Client: What surface does this 83-residue minibinder cover on its target, a rhodanese domain-containing protein from Entamoeba?

Target sequence: MDIEVDYINDEQLIQLMKDEKIKLQIFDVRSSDVGTCVIHGAINYRVTELMKKIPQILEKYHNYNYIVVHCMRSQQRGPKCARALKEAFITSKYFSTSNVSIVILAGGFSNFFNKHFQEEDLFDSIE

Starting binder: QRLTPREILRALERSDATDNLLLALNAAINLGDDASAERVFRRLVAGLREDPENRRQVAEYLRPGAPPHPAVEALRREAGRYN

Modelled complex:
Amino acid sequence: MDIEVDYINDEQLIQLMKDEKIKLQIFDVRSSDVGTCVIHGAINYRVTELMKKIPQILEKYHNYNYIVVHCMRSQQRGPKCARALKEAFITSKYFSTSNVSIVILAGGFSNFFNKHFQEEDLFDSIE
Amino acid sequence: QRLTPREILRALERSDATDNLLLALNAAINLGDDASAERVFRRLVAGLREDPENRRQVAEYLRPGAPPHPAVEALRREAGRYN
Repeated sequence: MDIEVDYINDEQLIQLMKDEKIKLQIFDVRSSDVGTCVIHGAINYRVTELMKKIPQILEKYHNYNYIVVHCMRSQQRGPKCARALKEAFITSKYFSTSNVSIVILAGGFSNFFNKHFQEEDLFDSIE
Repeated sequence: QRLTPREILRALERSDATDNLLLALNAAINLGDDASAERVFRRLVAGLREDPENRRQVAEYLRPGAPPHPAVEALRREAGRYN
């Protein structure tokens, strides 16, 4: 079963984050490599936690404009979780009435951080 | 809670994970903090000896996109000893 998930880049994500009309939730699926901060507003669930919470995520966020998933580089963990979430959304009762875009942050946390870490409004501590 | 760039650098410097130290190296370079860059470099080099996964992560960092800086070039030389 091939589920395709679109990517957005760092600049597109920042535009979404700054648009007051956009409802956006970011999921950061890093584990031991999560360090001390996340992109502003992100929830850190390691892969196994995100997979267990898919029903609750869809229940809470199906009416959002975007759900963004990423890991450190968005090469394995991020895409895996995004595909699982999108597959569950497509097969859920929400699919016929909701237009949420489930996407992957291209380049992951690493690319976003290296380009933007000096913009203080873009990061939170994980406390 | 939001963090300043220097608070982020200090926190990343304390991590044991090579990927976080690579982020710290970039942050130190971008802030012009040569002392932090040197400290982070030394820890990255020590990690190369400890675990082949650290070598892989450093090699990935050193592909296109690493900032031009003496610490990055020194890291490239040290990582090259494992090729």

Consultant: Its first two helices lie against a phenylalanine-rich target helix and the neighboring loops, while its N-terminus runs beside a target strand. Every structure and outcome here is computed, and none comes from measurement. Each step is compared with the parent, meaning the best design so far.

Client: Up, down or flat: how does p.Arg2Glu affect predicted binding?

Consultant: Down. In the binder's N-terminal loop, Arg2 forms salt bridges with target Asp121 and Asp124 and a hydrogen bond to His40. Glutamate still touches target Asp121, but loses those bonds and sits near Glu120. This acidic patch probably disfavors another negative charge, and Arg2 stays.

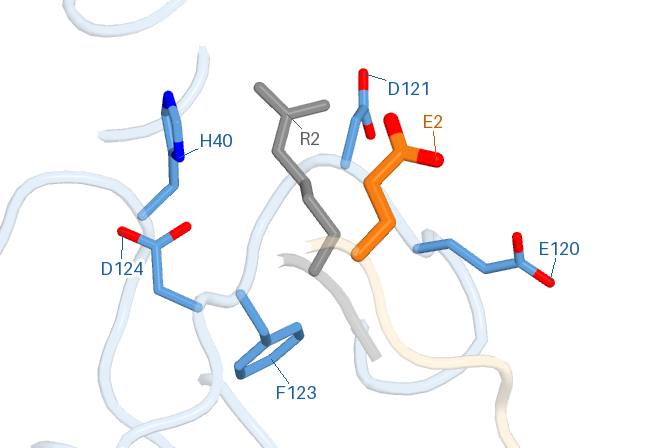
The p.Arg2Glu site, with the old side chain gray, the new one orange, and target residues including His40, Glu120, Asp121 and Asp124 blue. In every panel, a dashed line is a polar contact in that particular model; the discussion ignores those that don't recur across predictions.

Client: Is p.Asn30Arg expected to let the binder engage the target more strongly?

Consultant: Yes, more strongly. Asn30, in binder helix 2, rests against target Phe117. Arginine keeps that contact and adds a hydrogen bond to the backbone of target Asn114, plausibly through its longer reach. The substitution is carried forward.

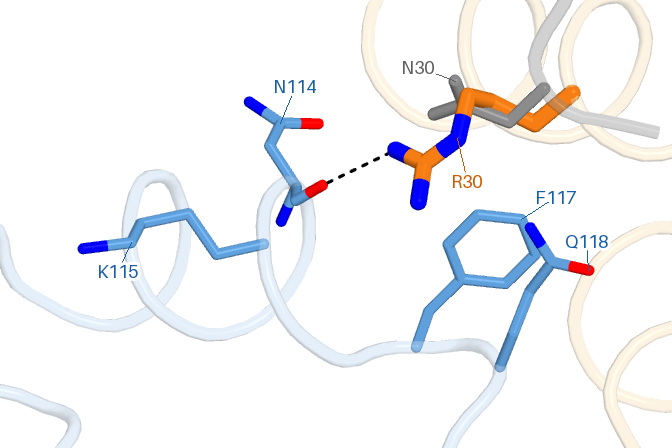
The p.Asn30Arg site with target Asn114, Lys115, Phe117 and Gln118.

Client: Is p.Leu12Met predicted to improve on the parent?

Consultant: Yes, an improvement. Leu12, in binder helix 1, touches target Phe113, and methionine reaches Cys37 as well. Its flexible, unbranched chain may fit this nonpolar spot better. Nearby, binder Ala11 trades packing against target Thr36 for a backbone hydrogen bond to it. Met12 is kept.

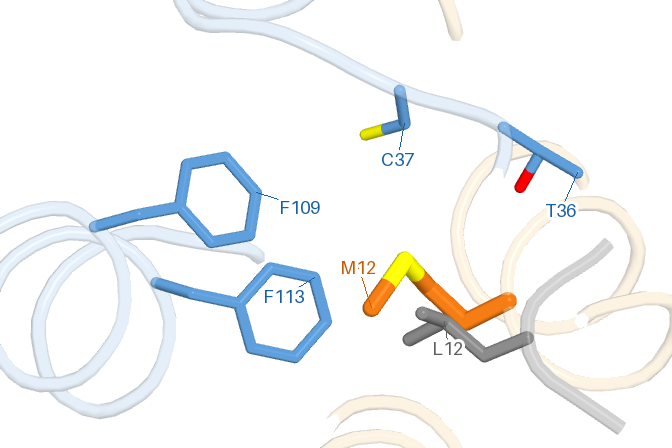
The p.Leu12Met site with target Thr36, Cys37, Phe109 and Phe113.

Client: Compare p.Ile8Leu with the parent: which is modelled to bind more tightly?

Consultant: The variant. Ile8, in binder helix 1, lies against target Phe113 and Phe123, and leucine adds Phe117. Moving the branch point outward seems to suit this aromatic cluster, although binder Leu31 loses touch with target Gln118. This becomes the parent.

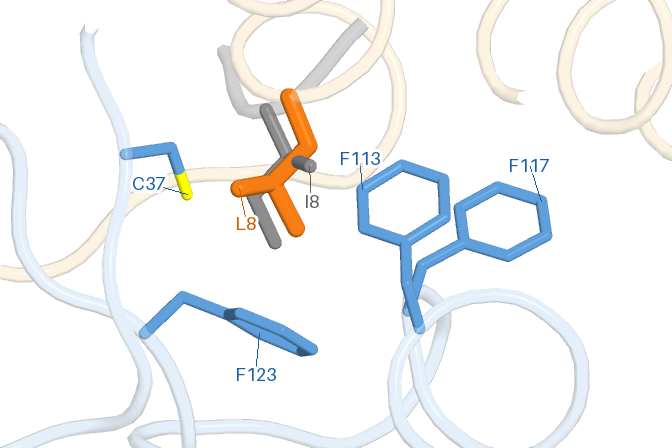
The p.Ile8Leu site with target Cys37, Phe113, Phe117 and Phe123.

Client: Does predicted binding go up, go down or stay flat with p.Asn20Asp?

Consultant: Down, by a lot. Asn20, in binder helix 2, hydrogen-bonds to the backbone of target Asp33, whereas aspartate bonds to that of Gly35. Replacing an amide donor with a negative charge beside an acidic loop residue is the likely cost. Asn20 stays.

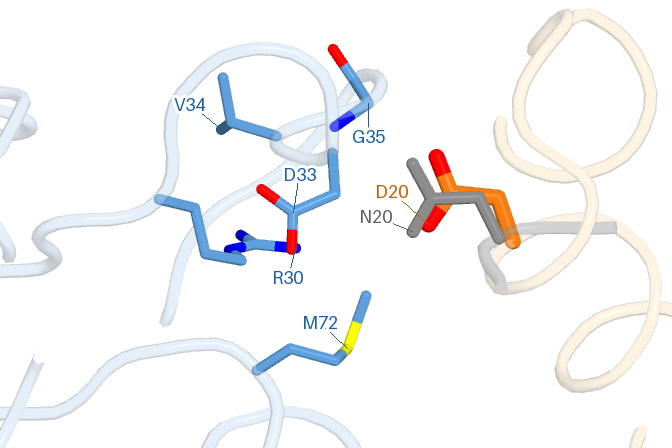
The p.Asn20Asp site with target Asp33, Val34 and Gly35.

Client: Should we expect p.His69Pro to make the binder engage more strongly?

Consultant: No, less strongly, so His69 remains. Neither residue at this binder loop position keeps a lasting contact with the target. Proline might strain the loop, but the contacts do not explain the result.

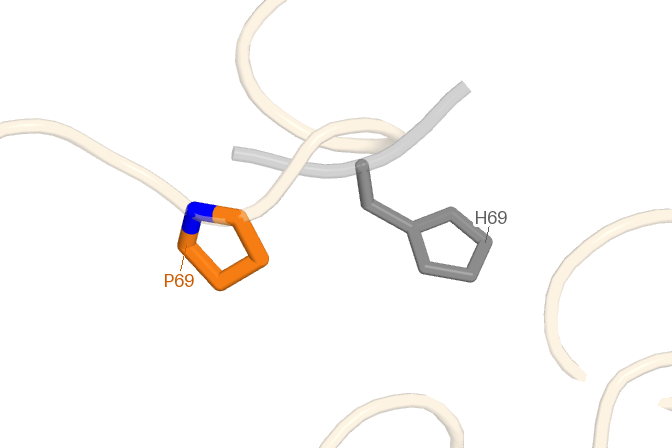
The p.His69Pro site, with no target residue near enough to draw.

Client: Is p.Asp19Ile a predicted improvement on the parent?

Consultant: No, a step backward. Asp19, in binder helix 2, forms a salt bridge with target Arg73, despite lying near the like-charged Asp33. Isoleucine exchanges this for packing against target Met72. Binder Glu60 picks up a bridge to target Arg73, apparently without making up the loss, and Asp19 stays.

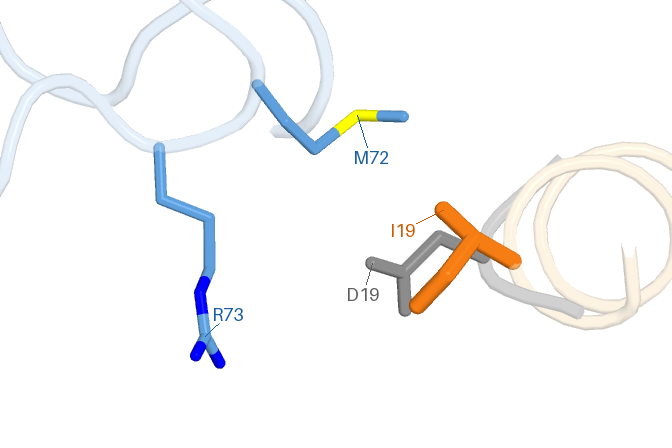
The p.Asp19Ile site with target Met72 and Arg73.

Client: Which is predicted to bind more tightly, p.Leu23Lys or the parent?

Consultant: The parent, by a wide margin. Leu23, in binder helix 2, nestles against target Phe109, Ser110 and Phe113. Lysine gives up target Phe109, touches Met72 and brings a positive charge near Arg73. Binder Asn26 also loses its hydrogen bond to target Asn114. Charge seems poorly suited to this largely nonpolar site.

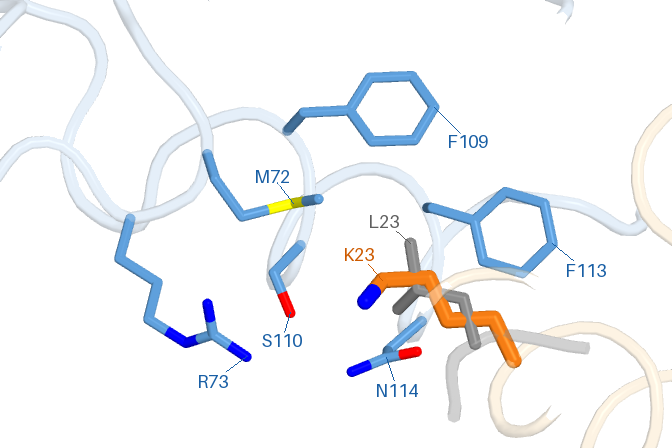
The p.Leu23Lys site with target Met72, Arg73, Phe109, Ser110 and Phe113.

Client: Up, down or flat: what does p.Arg56Tyr do to computed binding?

Consultant: Flat, so the parent stands. In this design, neither arginine nor tyrosine at this position in binder helix 4 holds a steady contact with the target, which may be why the exchange matters little.

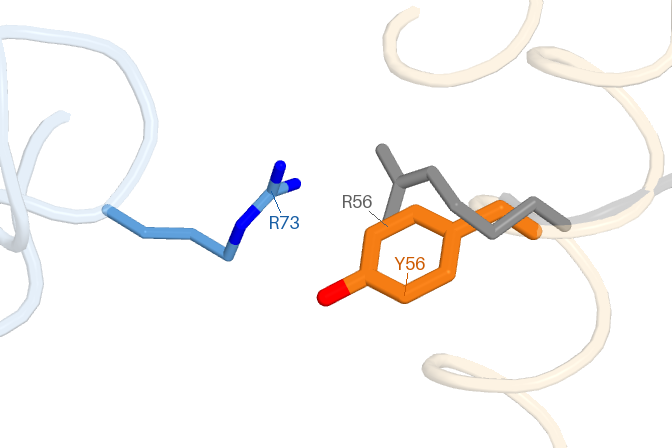
The p.Arg56Tyr site with target Arg73.

Client: Is p.Asp19Leu predicted to let the binder engage more strongly?

Consultant: No, less strongly, and it is dropped. Like isoleucine, leucine meets target Met72 and forfeits the salt bridge to Arg73, which again pairs with binder Glu60. Two differently shaped hydrophobic residues both fall short, suggesting that the charge pair is worth more here than the packing.

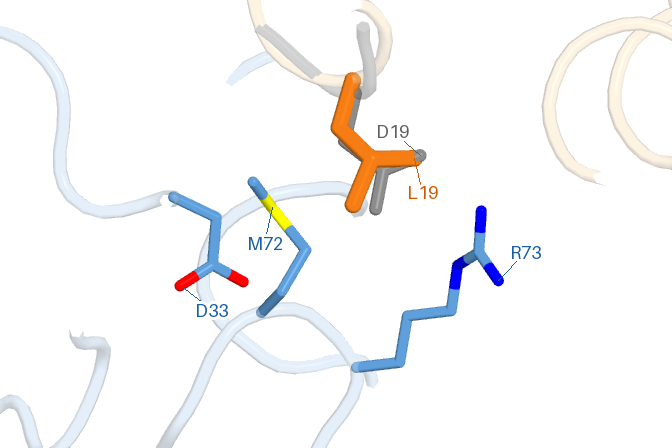
The p.Asp19Leu site with target Asp33, Met72 and Arg73.

Client: Does the reversion p.Arg30Asn improve on the parent in the predictions?

Consultant: No, they are roughly equal. Asparagine keeps the contact with target Phe117 and loses the hydrogen bond to the Asn114 backbone. Binder Arg30 is retained, but its earlier advantage does not show with Leu8 and Met12 present, so that bond looks dispensable here.

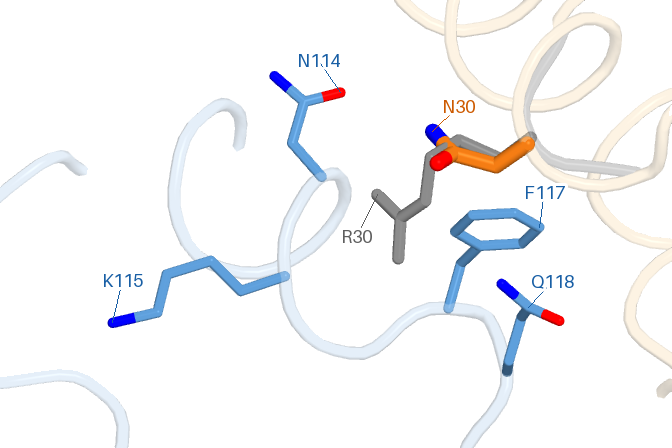
The p.Arg30Asn site with target Asn114, Lys115, Phe117 and Gln118.

Client: Compare p.Leu23Phe with the parent: which has the tighter predicted binding?

Consultant: The parent, by far. Phenylalanine keeps leucine's partners and adds target Met72 and Asn114, while contacts also shift at the binder's N-terminus. The ring may be too bulky to let helix 2 settle properly. Touching more residues need not mean fitting better.

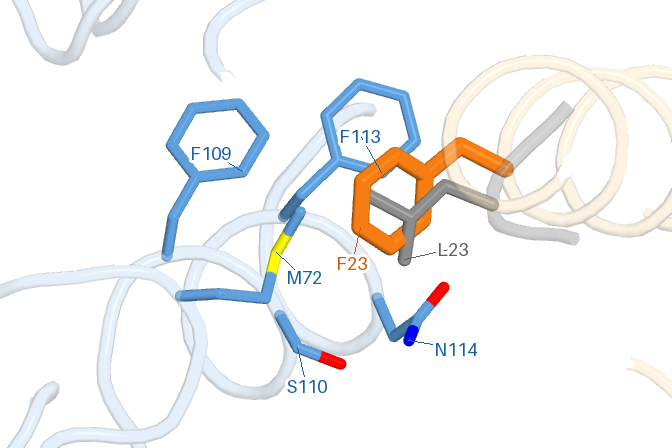
The p.Leu23Phe site with target Met72, Phe109, Ser110, Phe113 and Asn114.

Client: Is modelled binding up, down or flat with p.Gln1Asn?

Consultant: Flat. At the binder's tip, Gln1 only grazes target Phe123, Asp124 and Ser125. Asparagine makes a backbone-to-backbone hydrogen bond with target Ser125, but such a bond may be worth little at a chain end. Gln1 stays.

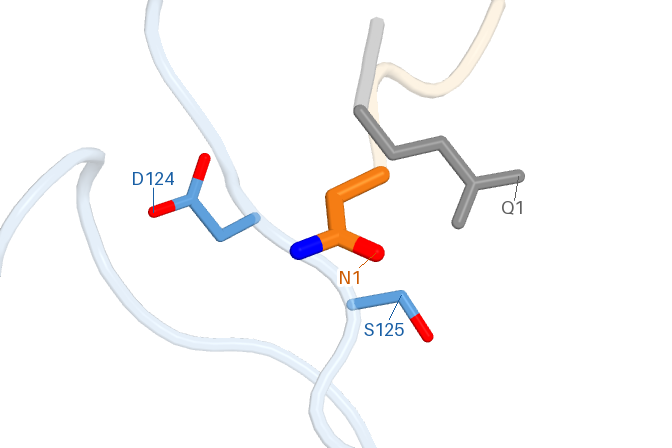
The p.Gln1Asn site with target Asp124 and Ser125.

Client: Is stronger engagement expected from p.Gln57Arg?

Consultant: No, it is about as strong. Gln57, in binder helix 4, has no persistent target partner. Arginine leans against target Arg73, but also brings two positive charges together. The effects may cancel, and the parent is unchanged.

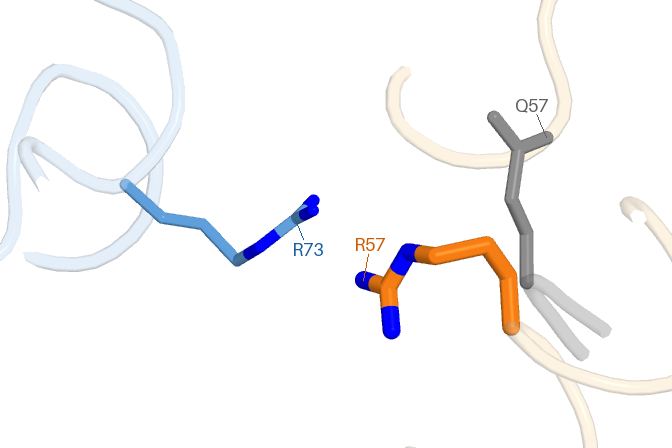
The p.Gln57Arg site with target Arg73.

Client: Is p.Leu31Ile predicted to be an improvement?

Consultant: No, roughly equal, so Leu31 stays. Both side chains touch target Phe117 from binder helix 2, suggesting that either shape serves. Meanwhile, binder Arg2 switches its salt bridge from target Asp121 to Glu120, remaining within the acidic patch.

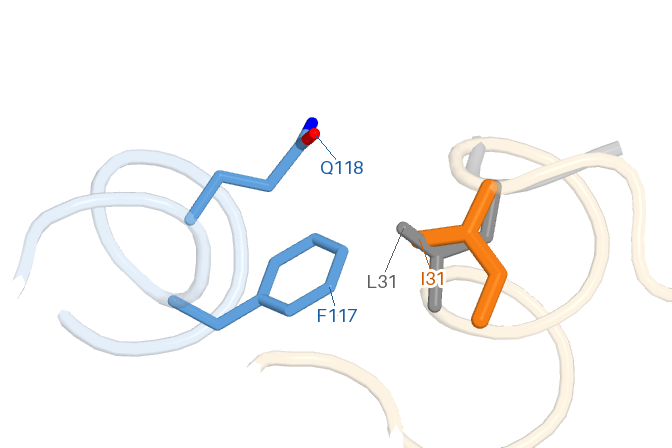
The p.Leu31Ile site with target Phe117 and Gln118.

Client: Between p.Pro5Tyr and the parent, which is computed to bind more tightly?

Consultant: The parent, and the gap is large. Proline and tyrosine both contact target Phe117 and Gln118, so the partners alone do not explain it. Proline may stabilize the beginning of binder helix 1, or tyrosine may be too large there.

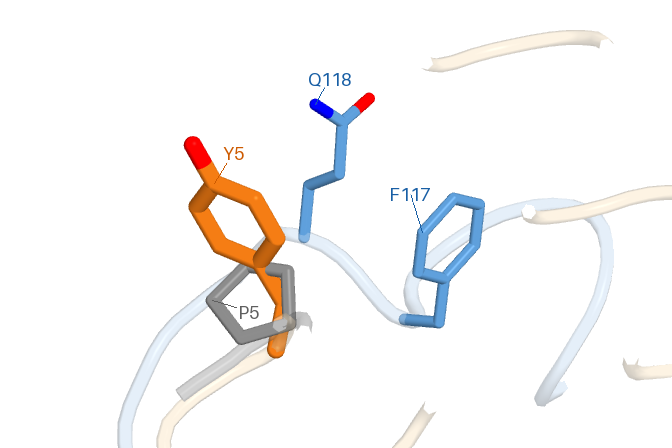
The p.Pro5Tyr site with target Phe117 and Gln118.

Client: Up, down or flat: where does p.Leu23Tyr take predicted binding?

Consultant: Sharply down, and Leu23 stays. Tyrosine hydrogen-bonds to target Ser110 and reaches Met72 and Asn114, but loses Phe109. Binder Asn26 loses its bond to target Asn114, and binder Pro5 parts from target Phe117. Lysine, phenylalanine and tyrosine all extend farther than leucine, so limited room could explain all three results.

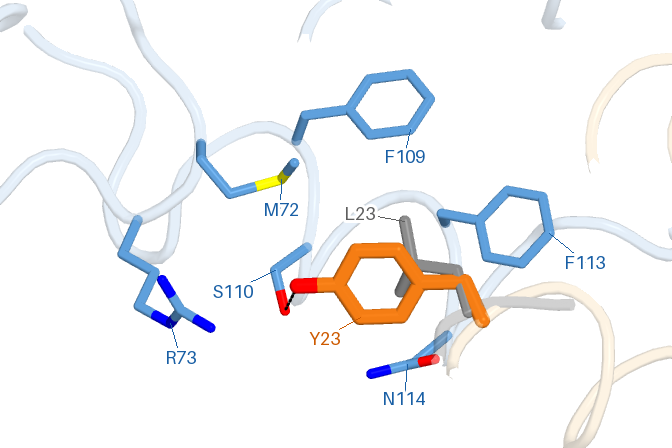
The p.Leu23Tyr site with target Met72, Phe109, Ser110, Phe113 and Asn114.

Client: Will p.Ala27Tyr let the binder engage more strongly in the predictions?

Consultant: No, far less strongly. Ala27, in binder helix 2, sits against target Phe113 and Phe117. The tyrosine variant has no reliable predicted placement, so its contacts cannot be described. A large ring probably cannot fit where the methyl group does, and Ala27 is kept.

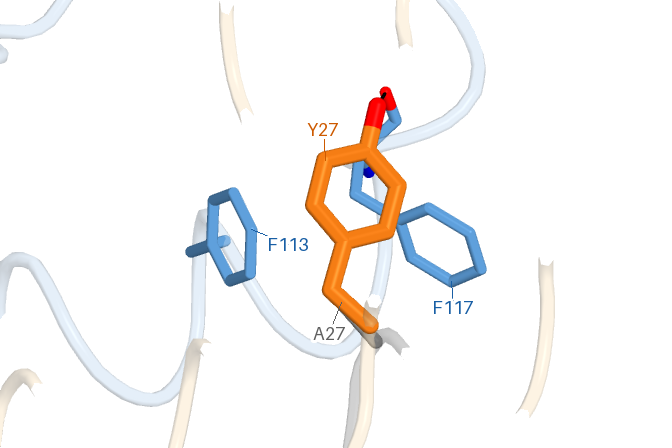
The p.Ala27Tyr site with target Phe113 and Phe117.

Client: Does p.Pro64Glu come out as a predicted improvement?

Consultant: No, about equal, and it is not carried forward. Neither residue at this binder loop position makes a sustained target contact, so the new charge presumably has little to act on.

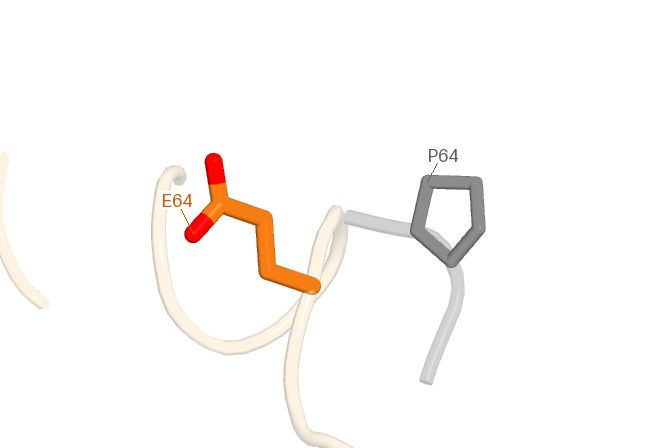
The p.Pro64Glu site, with the old binder laid onto the new pose and no target residue near enough to draw.

Client: Which design is best overall?

Consultant: The one carrying p.Ile8Leu + p.Leu12Met + p.Asn30Arg. It is predicted to be far better than the starting binder, and its interface is modelled with confidence.

Final binder: QRLTPRELLRAMERSDATDNLLLALNAAIRLGDDASAERVFRRLVAGLREDPENRRQVAEYLRPGAPPHPAVEALRREAGRYN

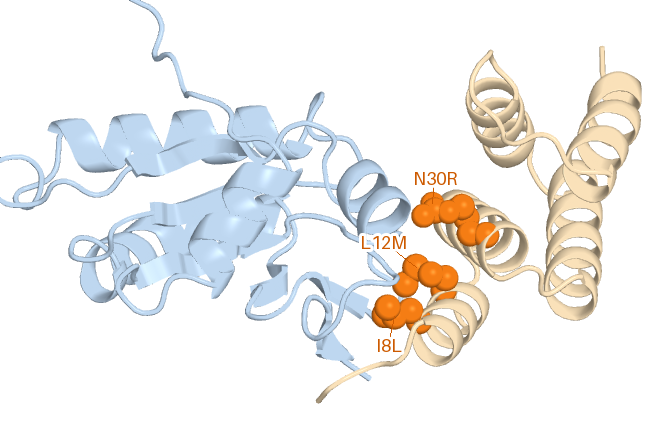
The whole final complex, with the target pale blue, the binder pale orange, and the side chains from p.Ile8Leu + p.Leu12Met + p.Asn30Arg as orange spheres.

Client: What does this target want from a binder?

Consultant: The predictions favor closely fitted nonpolar side chains over target Phe109, Phe113, Phe117 and Phe123. On the binder, that means leucine at 8, methionine at 12, leucine at 23 and a small alanine at 27, flanked by proline at 5 and either leucine or isoleucine at 31.

Around that core, they favor matched polar partners: binder Arg2 for the acidic patch around target Asp121, binder Asp19 for target Arg73, and the neutral amide of binder Asn20 for the backbone of target Asp33. At binder position 30, arginine helps early on, but asparagine does about as well in the final design. The substitutions tried at binder positions 1, 56, 57 and 64 make little difference.

The predictions argue against a negative charge at binder position 2 or 20, a hydrophobic replacement at 19, and proline at 69. Within the core, the choices to avoid are tyrosine at 5 or 27, and lysine or an aromatic ring at 23.